# Designing a nanobody against an immunity protein 35 domain-containing protein

The target is an immunity protein 35 domain-containing protein, possibly just one domain of it.

Target sequence: MDQDIVMRARVMLLSANRRVVRGVEGLWIYRILTRVEPEAYGSKLAYVLVEASTSPLVRDLPERRMALLDEAVAVATALSPANPFRDKVLARALAAKRRELEGPPSAS

Starting nanobody, numbered sequentially along the chain: QVQLVESGGGLVQPGGSLRLSCAASGFTVIDYNLYWVRQAPGKGPEWLSHMKKRTGSTKYTDSVKGRFTISRDNAKNTLYLQMNSLKPDDTAVYYCVADDGGDDPSDYWGQGTQVTVSS

In silico complex, binder last:
């Protein structure tokens, strides 16, 4: 991983001054940081990926929504079983994936 | 701004002792769940110890139970790990972690401190 891009992600995280950075910014930050420190950032990445799958940006893009959810499940699954944050984010990702496969509620 | 800064790492001989410190700012340690985690090269991360917010009740993984002690000093807003009877297998980067117990993953991590146990 390029050390300059990792440092930029760390600076962006500090500048955002939030518990969890959300949206496109959060995805960019946490994808980069999870590659070098997966145990520290993987739960945040999984969380933000699921949230991104409900964004208006992917409302009409079911393949993009599923790709985000598949990534979230993979990231959460790679966390140590002893990580206290793992099971919650994994369950959340699996539930969202299940809902996506079911599709939207029928009007009829 | 939340920050955790570990210190107290270094080189120590087998059987020796070290005390790690984790100075916290931007939150009050008594209100957070507190953890120590280590990462050795080529190994998966190991969650060593947990101190529950408020009550201060503690848990340890079997590999360190009886040798390591987690503690906090609320007046100094600092978390500690007392490490005794150190072994070469304890060589790792040690991180402190703090979490407020919320629904979103809001855990904060320090940058780590290196502990090397070698002759």
């Amino acid at each position: 991983m390029d050390q300059d891009i990792v440092m930029r992600a760390r600076v962006m995280l500090l500048s955002a001054n939030r518990r969890v950075v959300r949206g496109v910014e959060g995805l960019w930050i946490y994808r980069i940081l999870t590659r070098v420190e997966p145990e520290a950032y993987g739960s945040k990445l999984a969380y933000v990926l699921v949230e991104a799958s409900t964004s208006p940006l992917v409302r009409d893009l079911p393949e993009r929504r599923m790709a985000l959810l598949d990534e979230a499940v993979a990231v959460a699954t790679a966390l140590s079983p002893a990580n206290p944050f793992r099971d919650k984010v994994l369950a959340r990702a699996l539930a969202a994936k299940r809902r996506e496969l079911e599709g939207p509620p029928s009007a009829s | 701004q939340v920050q955790l800064v570990e210190s107290g790492g270094g080189l120590v001989q087998p059987g020796g002792s070290l005390r790690l410190s984790c100075a916290a700012s931007g939150f009050t340690v008594i209100d957070y769940n507190l953890y120590w985690v280590r990462q050795a090269p080529g190994k998966g991360p190991e969650w060593l110890s947990h101190m529950k917010k408020r009550t201060g009740s503690t848990k340890y993984t079997d590999s360190v139970k009886g040798r390591f002690t987690i503690s906090r000093d609320n007046a100094k807003n600092t978390l500690y790990l007392q490490m005794n009877s150190l072994k070469p297998d304890d060589t790792a980067v040690y991180y402190c972690v703090a979490d407020d117990g919320g629904d979103d993953p809001s855990d904060y991590w320090g940058q780590g401190t290196q502990v090397t146990v070698s002759s």

All structures and binding effects described here are predicted by computation, and none has been measured in a laboratory.

## Around the target's F85

Problem: In the binder's CDR1, Y35 rests against the target's P84 and F85. What does Y35→W do?

Solution: The calculation has no real preference, so the starting design remains the running best. W35 meets the same partners, which suggests that either aromatic ring can cover this nonpolar patch.

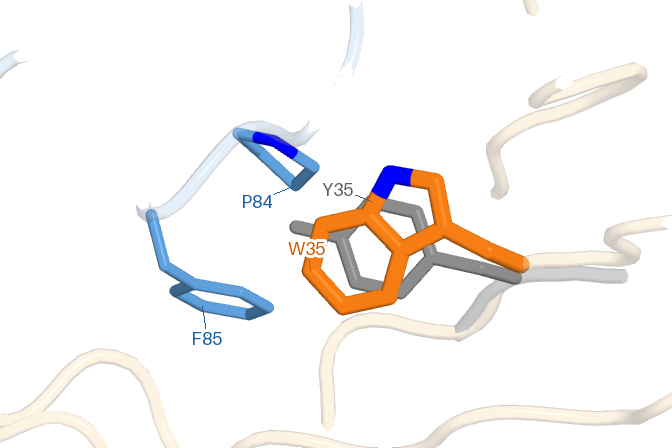
Y35→W beside the target's P84 and F85, with the old side chain gray, the new one orange and target residues blue. Here and below, any dashes link polar atoms that lie close in one sampled model; the text counts only contacts that most of the models share.

Problem: The binder's V97, in CDR3, only grazes the target's F85. How does V97→F fare?

Solution: It is strongly disfavored by the calculation. The variant has no reliable binding position, so its contacts cannot be read. There may be too little room for a ring here.

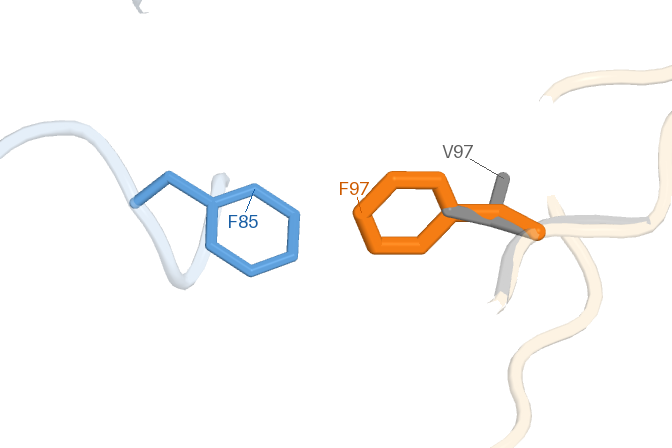
V97→F laid onto the earlier design's pose, near the target's F85.

Problem: Further along CDR3, the binder's D107 lies against the target's F85 and holds its K44 through a salt bridge and a backbone hydrogen bond. What follows from D107→F?

Solution: The calculation strongly disfavors this too, and again the complex is uncertain. Phenylalanine might suit F85, but it is bulky and offers no polar group to K44, a plausible source of trouble.

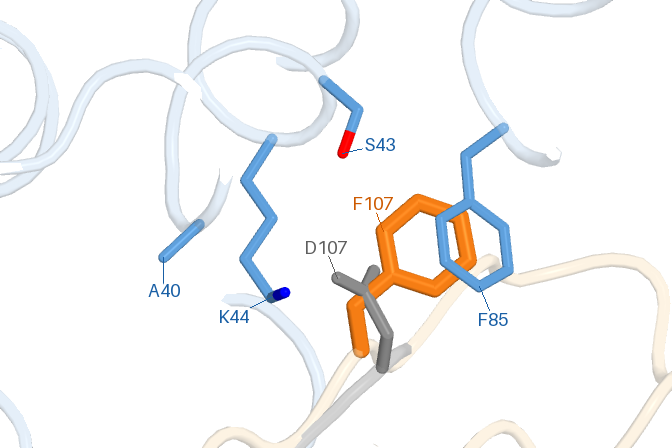
D107→F laid onto the earlier design's pose, with the target's A40, S43, K44 and F85.

## CDR3 along the target's R19, R22 and K44

Problem: The binder's D104 forms salt bridges with the target's R19 and R22 and leans on its Y47. Does the extra methylene of D104→E matter?

Solution: Yes, the substitution is disfavored. E104 keeps R22 and Y47 but loses R19, as do the binder's D100 and S106. Contact with the target's F85 is also gained by the binder's P105 and lost by its Y35. The longer acid seems to unsettle the whole network around R19.

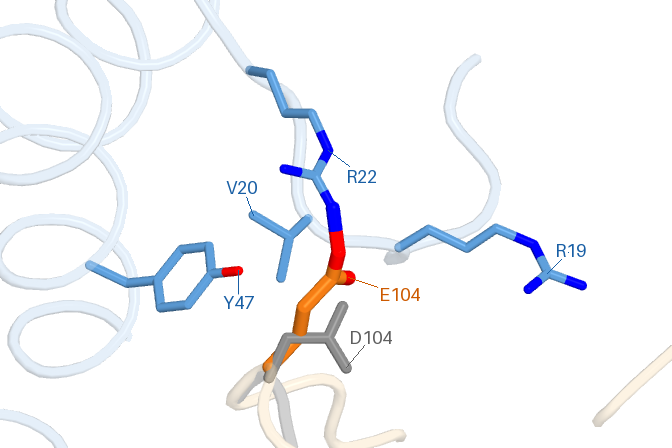
D104→E among the target's R19, V20, R22 and Y47.

Problem: The binder's D100 also makes a salt bridge with the target's R19. What does the same lengthening, D100→E, do here?

Solution: The calculation is indifferent, and the running best stays. E100 preserves the salt bridge, so this position appears more forgiving of length than position 104.

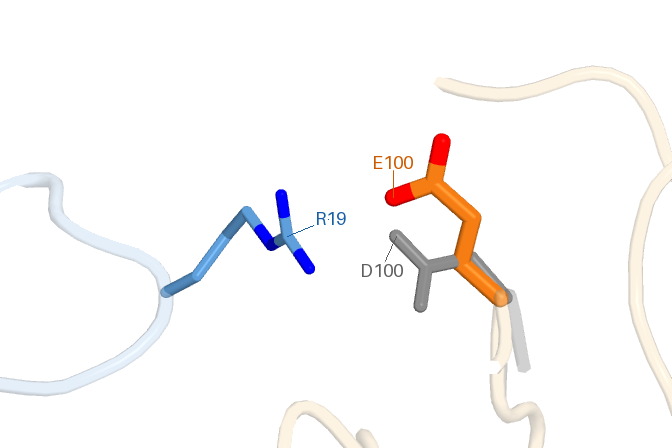
D100→E next to the target's R19.

Problem: The binder's P105 nestles among the target's S43, K44, Y47 and V89. What happens with P105→S?

Solution: This is heavily disfavored, with no dependable placement of the binder. Proline restrains the backbone and supplies a compact nonpolar surface, and serine probably gives up both benefits.

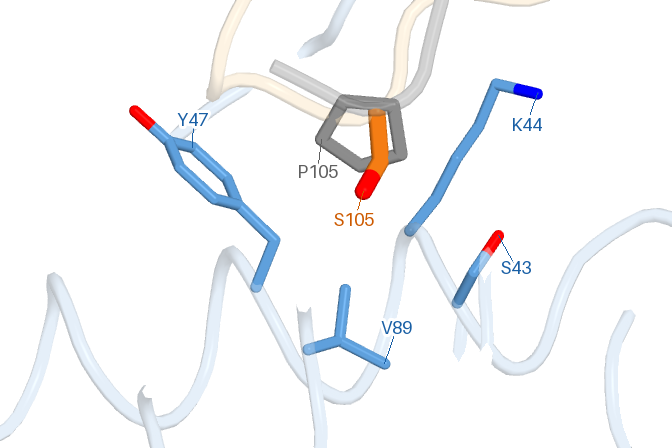
P105→S with the target's S43, K44, Y47 and V89.

Problem: The binder's S106 sits against the target's R19 and hydrogen-bonds to it. How is S106→Q received?

Solution: The calculation disfavors it. Q106 retains both interactions, so the contacts do not explain the result. A longer side chain may be awkward at this point in the loop.

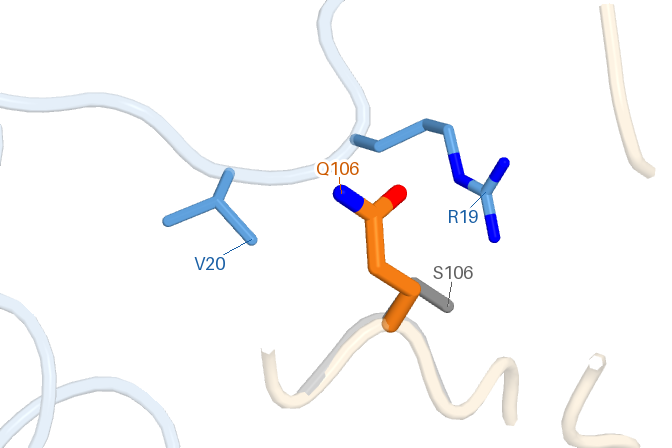
S106→Q near the target's R19 and V20.

Problem: Return to the binder's D100 and its salt bridge with the target's R19. What comes of D100→L?

Solution: Leucine is disfavored. It finds no lasting contact with the target, and the binder's S106 loses its hydrogen bond to R19. Since glutamate is tolerated, negative charge is likely what this position contributes.

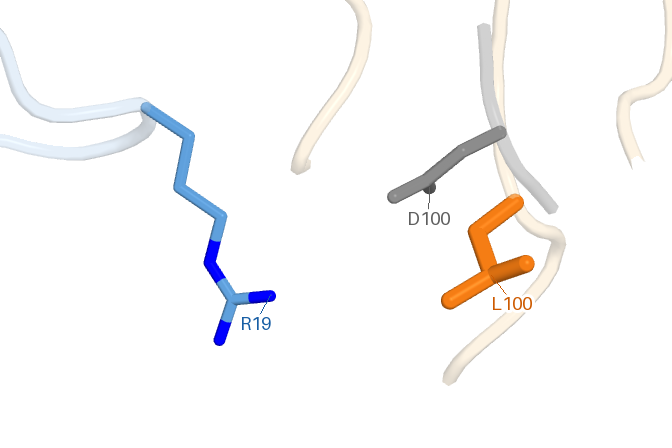
D100→L beside the target's R19.

Problem: The binder's D107 engages the target's K44 and F85. What is the effect of D107→E?

Solution: The calculation favors it, and this design becomes the running best. E107 keeps the salt bridge and backbone hydrogen bond to K44, stays against F85, and adds a hydrogen bond to the target's S43. The binder's D104 also gains one to the target's Y47. The added length probably brings S43 within reach.

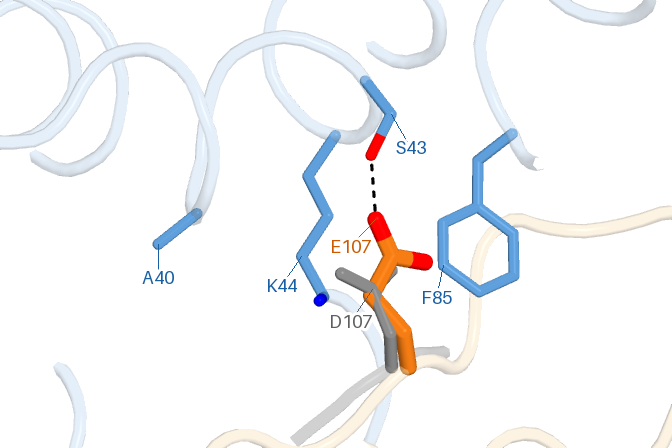
D107→E with the target's A40, S43, K44 and F85.

Problem: With E107 in place, the binder's S106 still hydrogen-bonds to the target's R19. Where does S106→G lead?

Solution: To a design favored by the calculation, which is carried forward. G106 only brushes the target's R19, V20 and K44, and the hydrogen bond from the binder's D104 to Y47 disappears. However, the binder's P105 gains a backbone hydrogen bond to K44. Glycine's small size and backbone freedom may let the loop settle, outweighing the lost bonds.

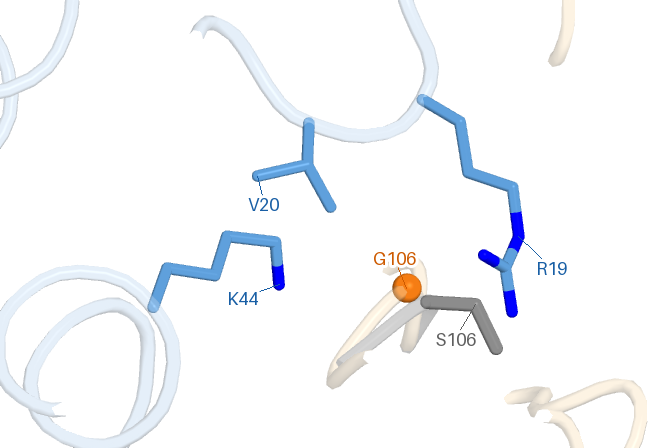
S106→G near the target's R19, V20 and K44.

## The edges of the F85 patch

Problem: The binder's Y35 covers the target's P84 and F85, while its E107 contacts S43, K44 and F85. What does the pair Y35→W/E107→Q do?

Solution: The pair is favored, and both substitutions join the running best. W35 keeps the tyrosine's partners. Q107 gives up the K44 salt bridge but retains the S43 hydrogen bond, the backbone bond to K44 and the contact with F85. The binder's D104 now also touches the target's V20.

The salt bridge thus appears dispensable. Y35→W alone is neutral in the first round, but the background has changed and E107→Q is not tested alone, so neither can take the credit.

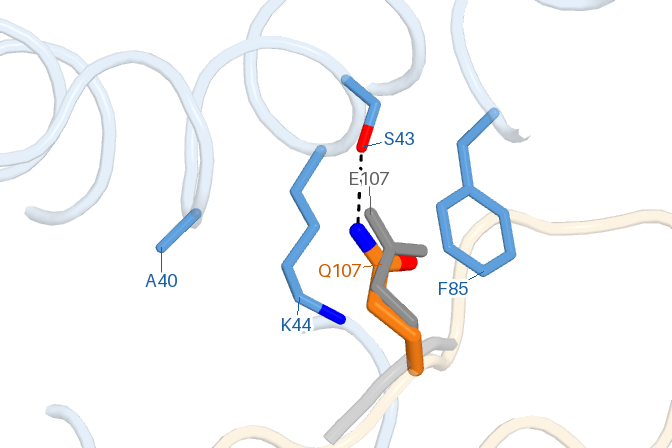
The E107→Q part of the pair, with the target's A40, S43, K44 and F85.

Problem: The binder's D103, in CDR3, forms a salt bridge with the target's K88. What changes with D103→Q?

Solution: The calculation rates the two about equally, so D103 stays. Q103 makes only glancing contact with K88. This salt bridge apparently adds little, perhaps because water competes for both charges.

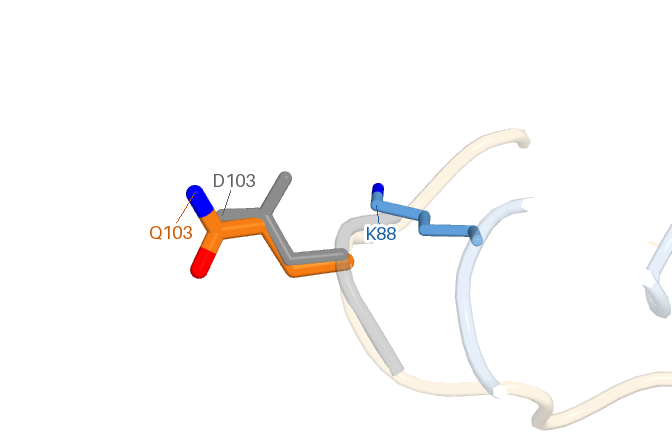
D103→Q beside the target's K88.

Problem: Also in CDR3, the binder's D99 lies against the target's F85. How does D99→G turn out?

Solution: Glycine is disfavored here. G99 scarcely reaches F85, so the likely cost is lost packing, possibly along with a looser loop. Unlike the side chain at 106, this one seems worth keeping.

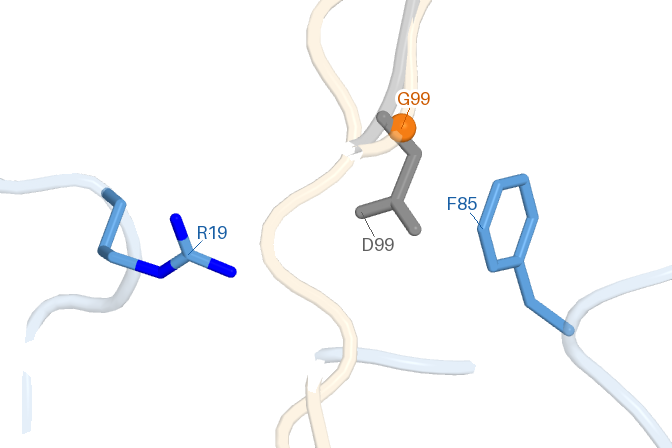
D99→G with the target's R19 and F85.

## Binder positions 105 to 107 and the target's S43, K44 and Y47

Problem: In the running best, the binder's P105 contacts the target's S43, K44, Y47 and V89, with a backbone hydrogen bond to K44. What results from P105→W?

Solution: Tryptophan is strongly disfavored by the calculation. W105 touches S43, Y47, V89 and now K88, but loses K44. The binder's D104 is parted from the target's V20, R22 and Y47. Although the binder's D99 gains a salt bridge to R19 and its G106 a backbone hydrogen bond there, the large ring probably displaces the loop too much for these to compensate.

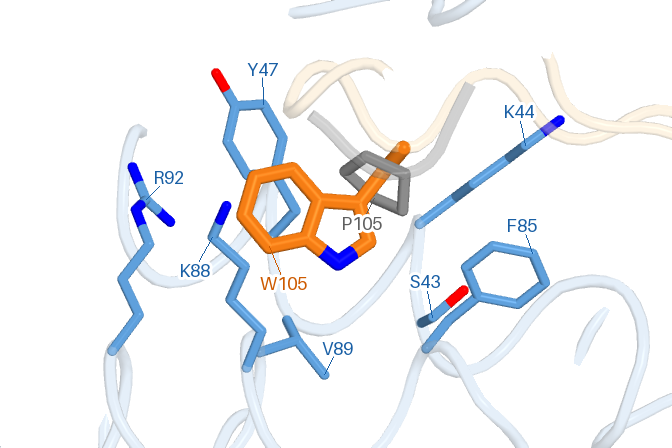
P105→W among the target's S43, K44, Y47, K88 and V89.

Problem: The binder's G106 lightly touches the target's R19, V20 and K44, and its Q107 contacts S43, K44 and F85. What about G106→A/Q107→D?

Solution: The calculation disfavors the pair by a wide margin. A106 presses against R19, and D107 restores the K44 salt bridge but misses S43. The binder also loses the contact between D104 and V20 and the backbone bond between P105 and K44. Crowding at 106 and shorter reach at 107 would both fit earlier rounds, though their shares cannot be separated.

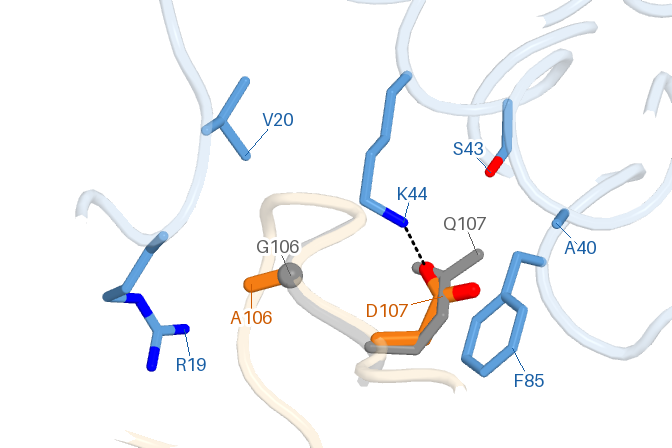
G106→A/Q107→D with the target's R19, V20, S43, K44 and F85.

Problem: Consider again the binder's P105, seated among the target's S43, K44, Y47 and V89. How does P105→N compare?

Solution: Asparagine is disfavored. N105 keeps S43, Y47 and the backbone bond to K44, but no longer packs with K44 or V89. The binder's V97 gains contact with the target's F85, while its D104 loses the salt bridge to R22. Proline's shape seems to matter both for filling this site and for positioning D104.

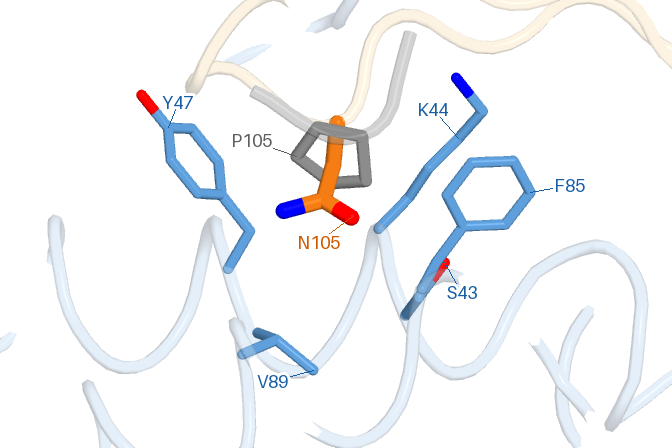
P105→N near the target's S43, K44, Y47 and V89.

Problem: The binder's P105 and Q107 both contact the target's S43 and K44, with P105 also meeting Y47 and V89, and Q107 meeting F85. What is the verdict on P105→V/Q107→R?

Solution: The pair is strongly disfavored, and no trustworthy arrangement of the complex emerges. Valine lacks proline's ring, and arginine brings positive charge near K44. Either or both could be responsible.

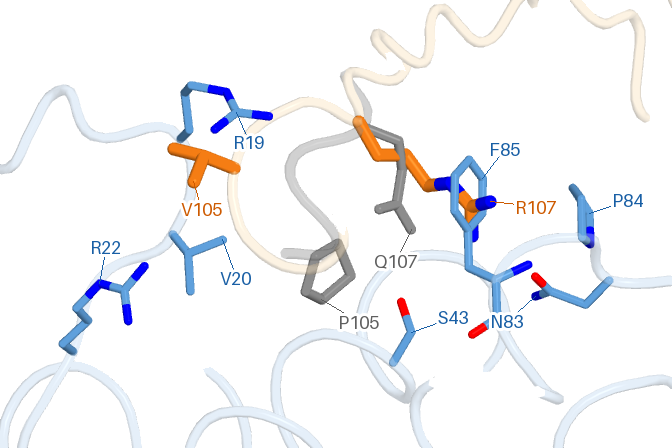
P105→V/Q107→R laid onto the earlier design's pose, with target residues including R19, R22, S43 and F85.

## What the target wants from a binder

The best design overall carries Y35→W/S106→G/D107→Q relative to the start. The calculation strongly favors it over the starting nanobody and predicts its interface with confidence.

Final sequence: QVQLVESGGGLVQPGGSLRLSCAASGFTVIDYNLWWVRQAPGKGPEWLSHMKKRTGSTKYTDSVKGRFTISRDNAKNTLYLQMNSLKPDDTAVYYCVADDGGDDPGQYWGQGTQVTVSS

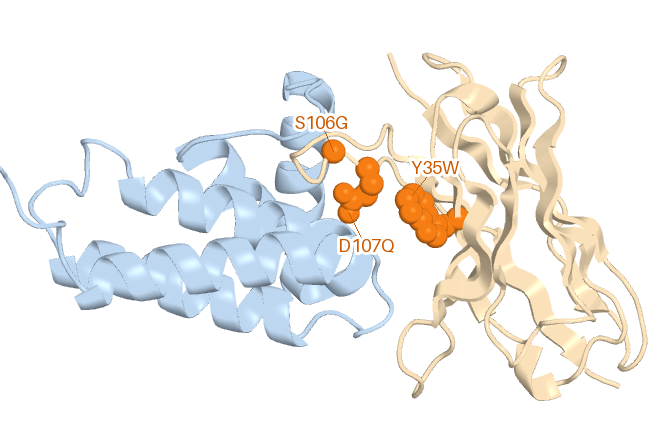
The whole final complex, with the target pale blue, the binder pale orange and the side chains that differ from the start as orange spheres.

The predictions favor a precisely shaped CDR3 against the target's helical S43, K44 and Y47. That means proline at binder position 105, glycine at 106, and at 107 a polar side chain long enough to reach S43, either glutamine or glutamate. Facing the target's loop arginines, they favor acids: aspartate specifically at 104, bridging R19 and R22, and aspartate or glutamate at 100. Charge at 103 appears optional.

Around the target's P84 and F85, tyrosine or tryptophan serves at binder position 35, and D99 is worth retaining. The binder's framework residues P45, W47 and W109 meet the target's E39, with W47 also covering A82 through F85 and W109 touching A40. These are never varied, so their importance is untested.

The predictions argue against replacing P105, adding bulk at 106, placing phenylalanine at 97 or 107, lengthening D104, stripping the side chain from 99, or making 100 nonpolar. On this target, the fit of the loop appears to count for more than any single added salt bridge.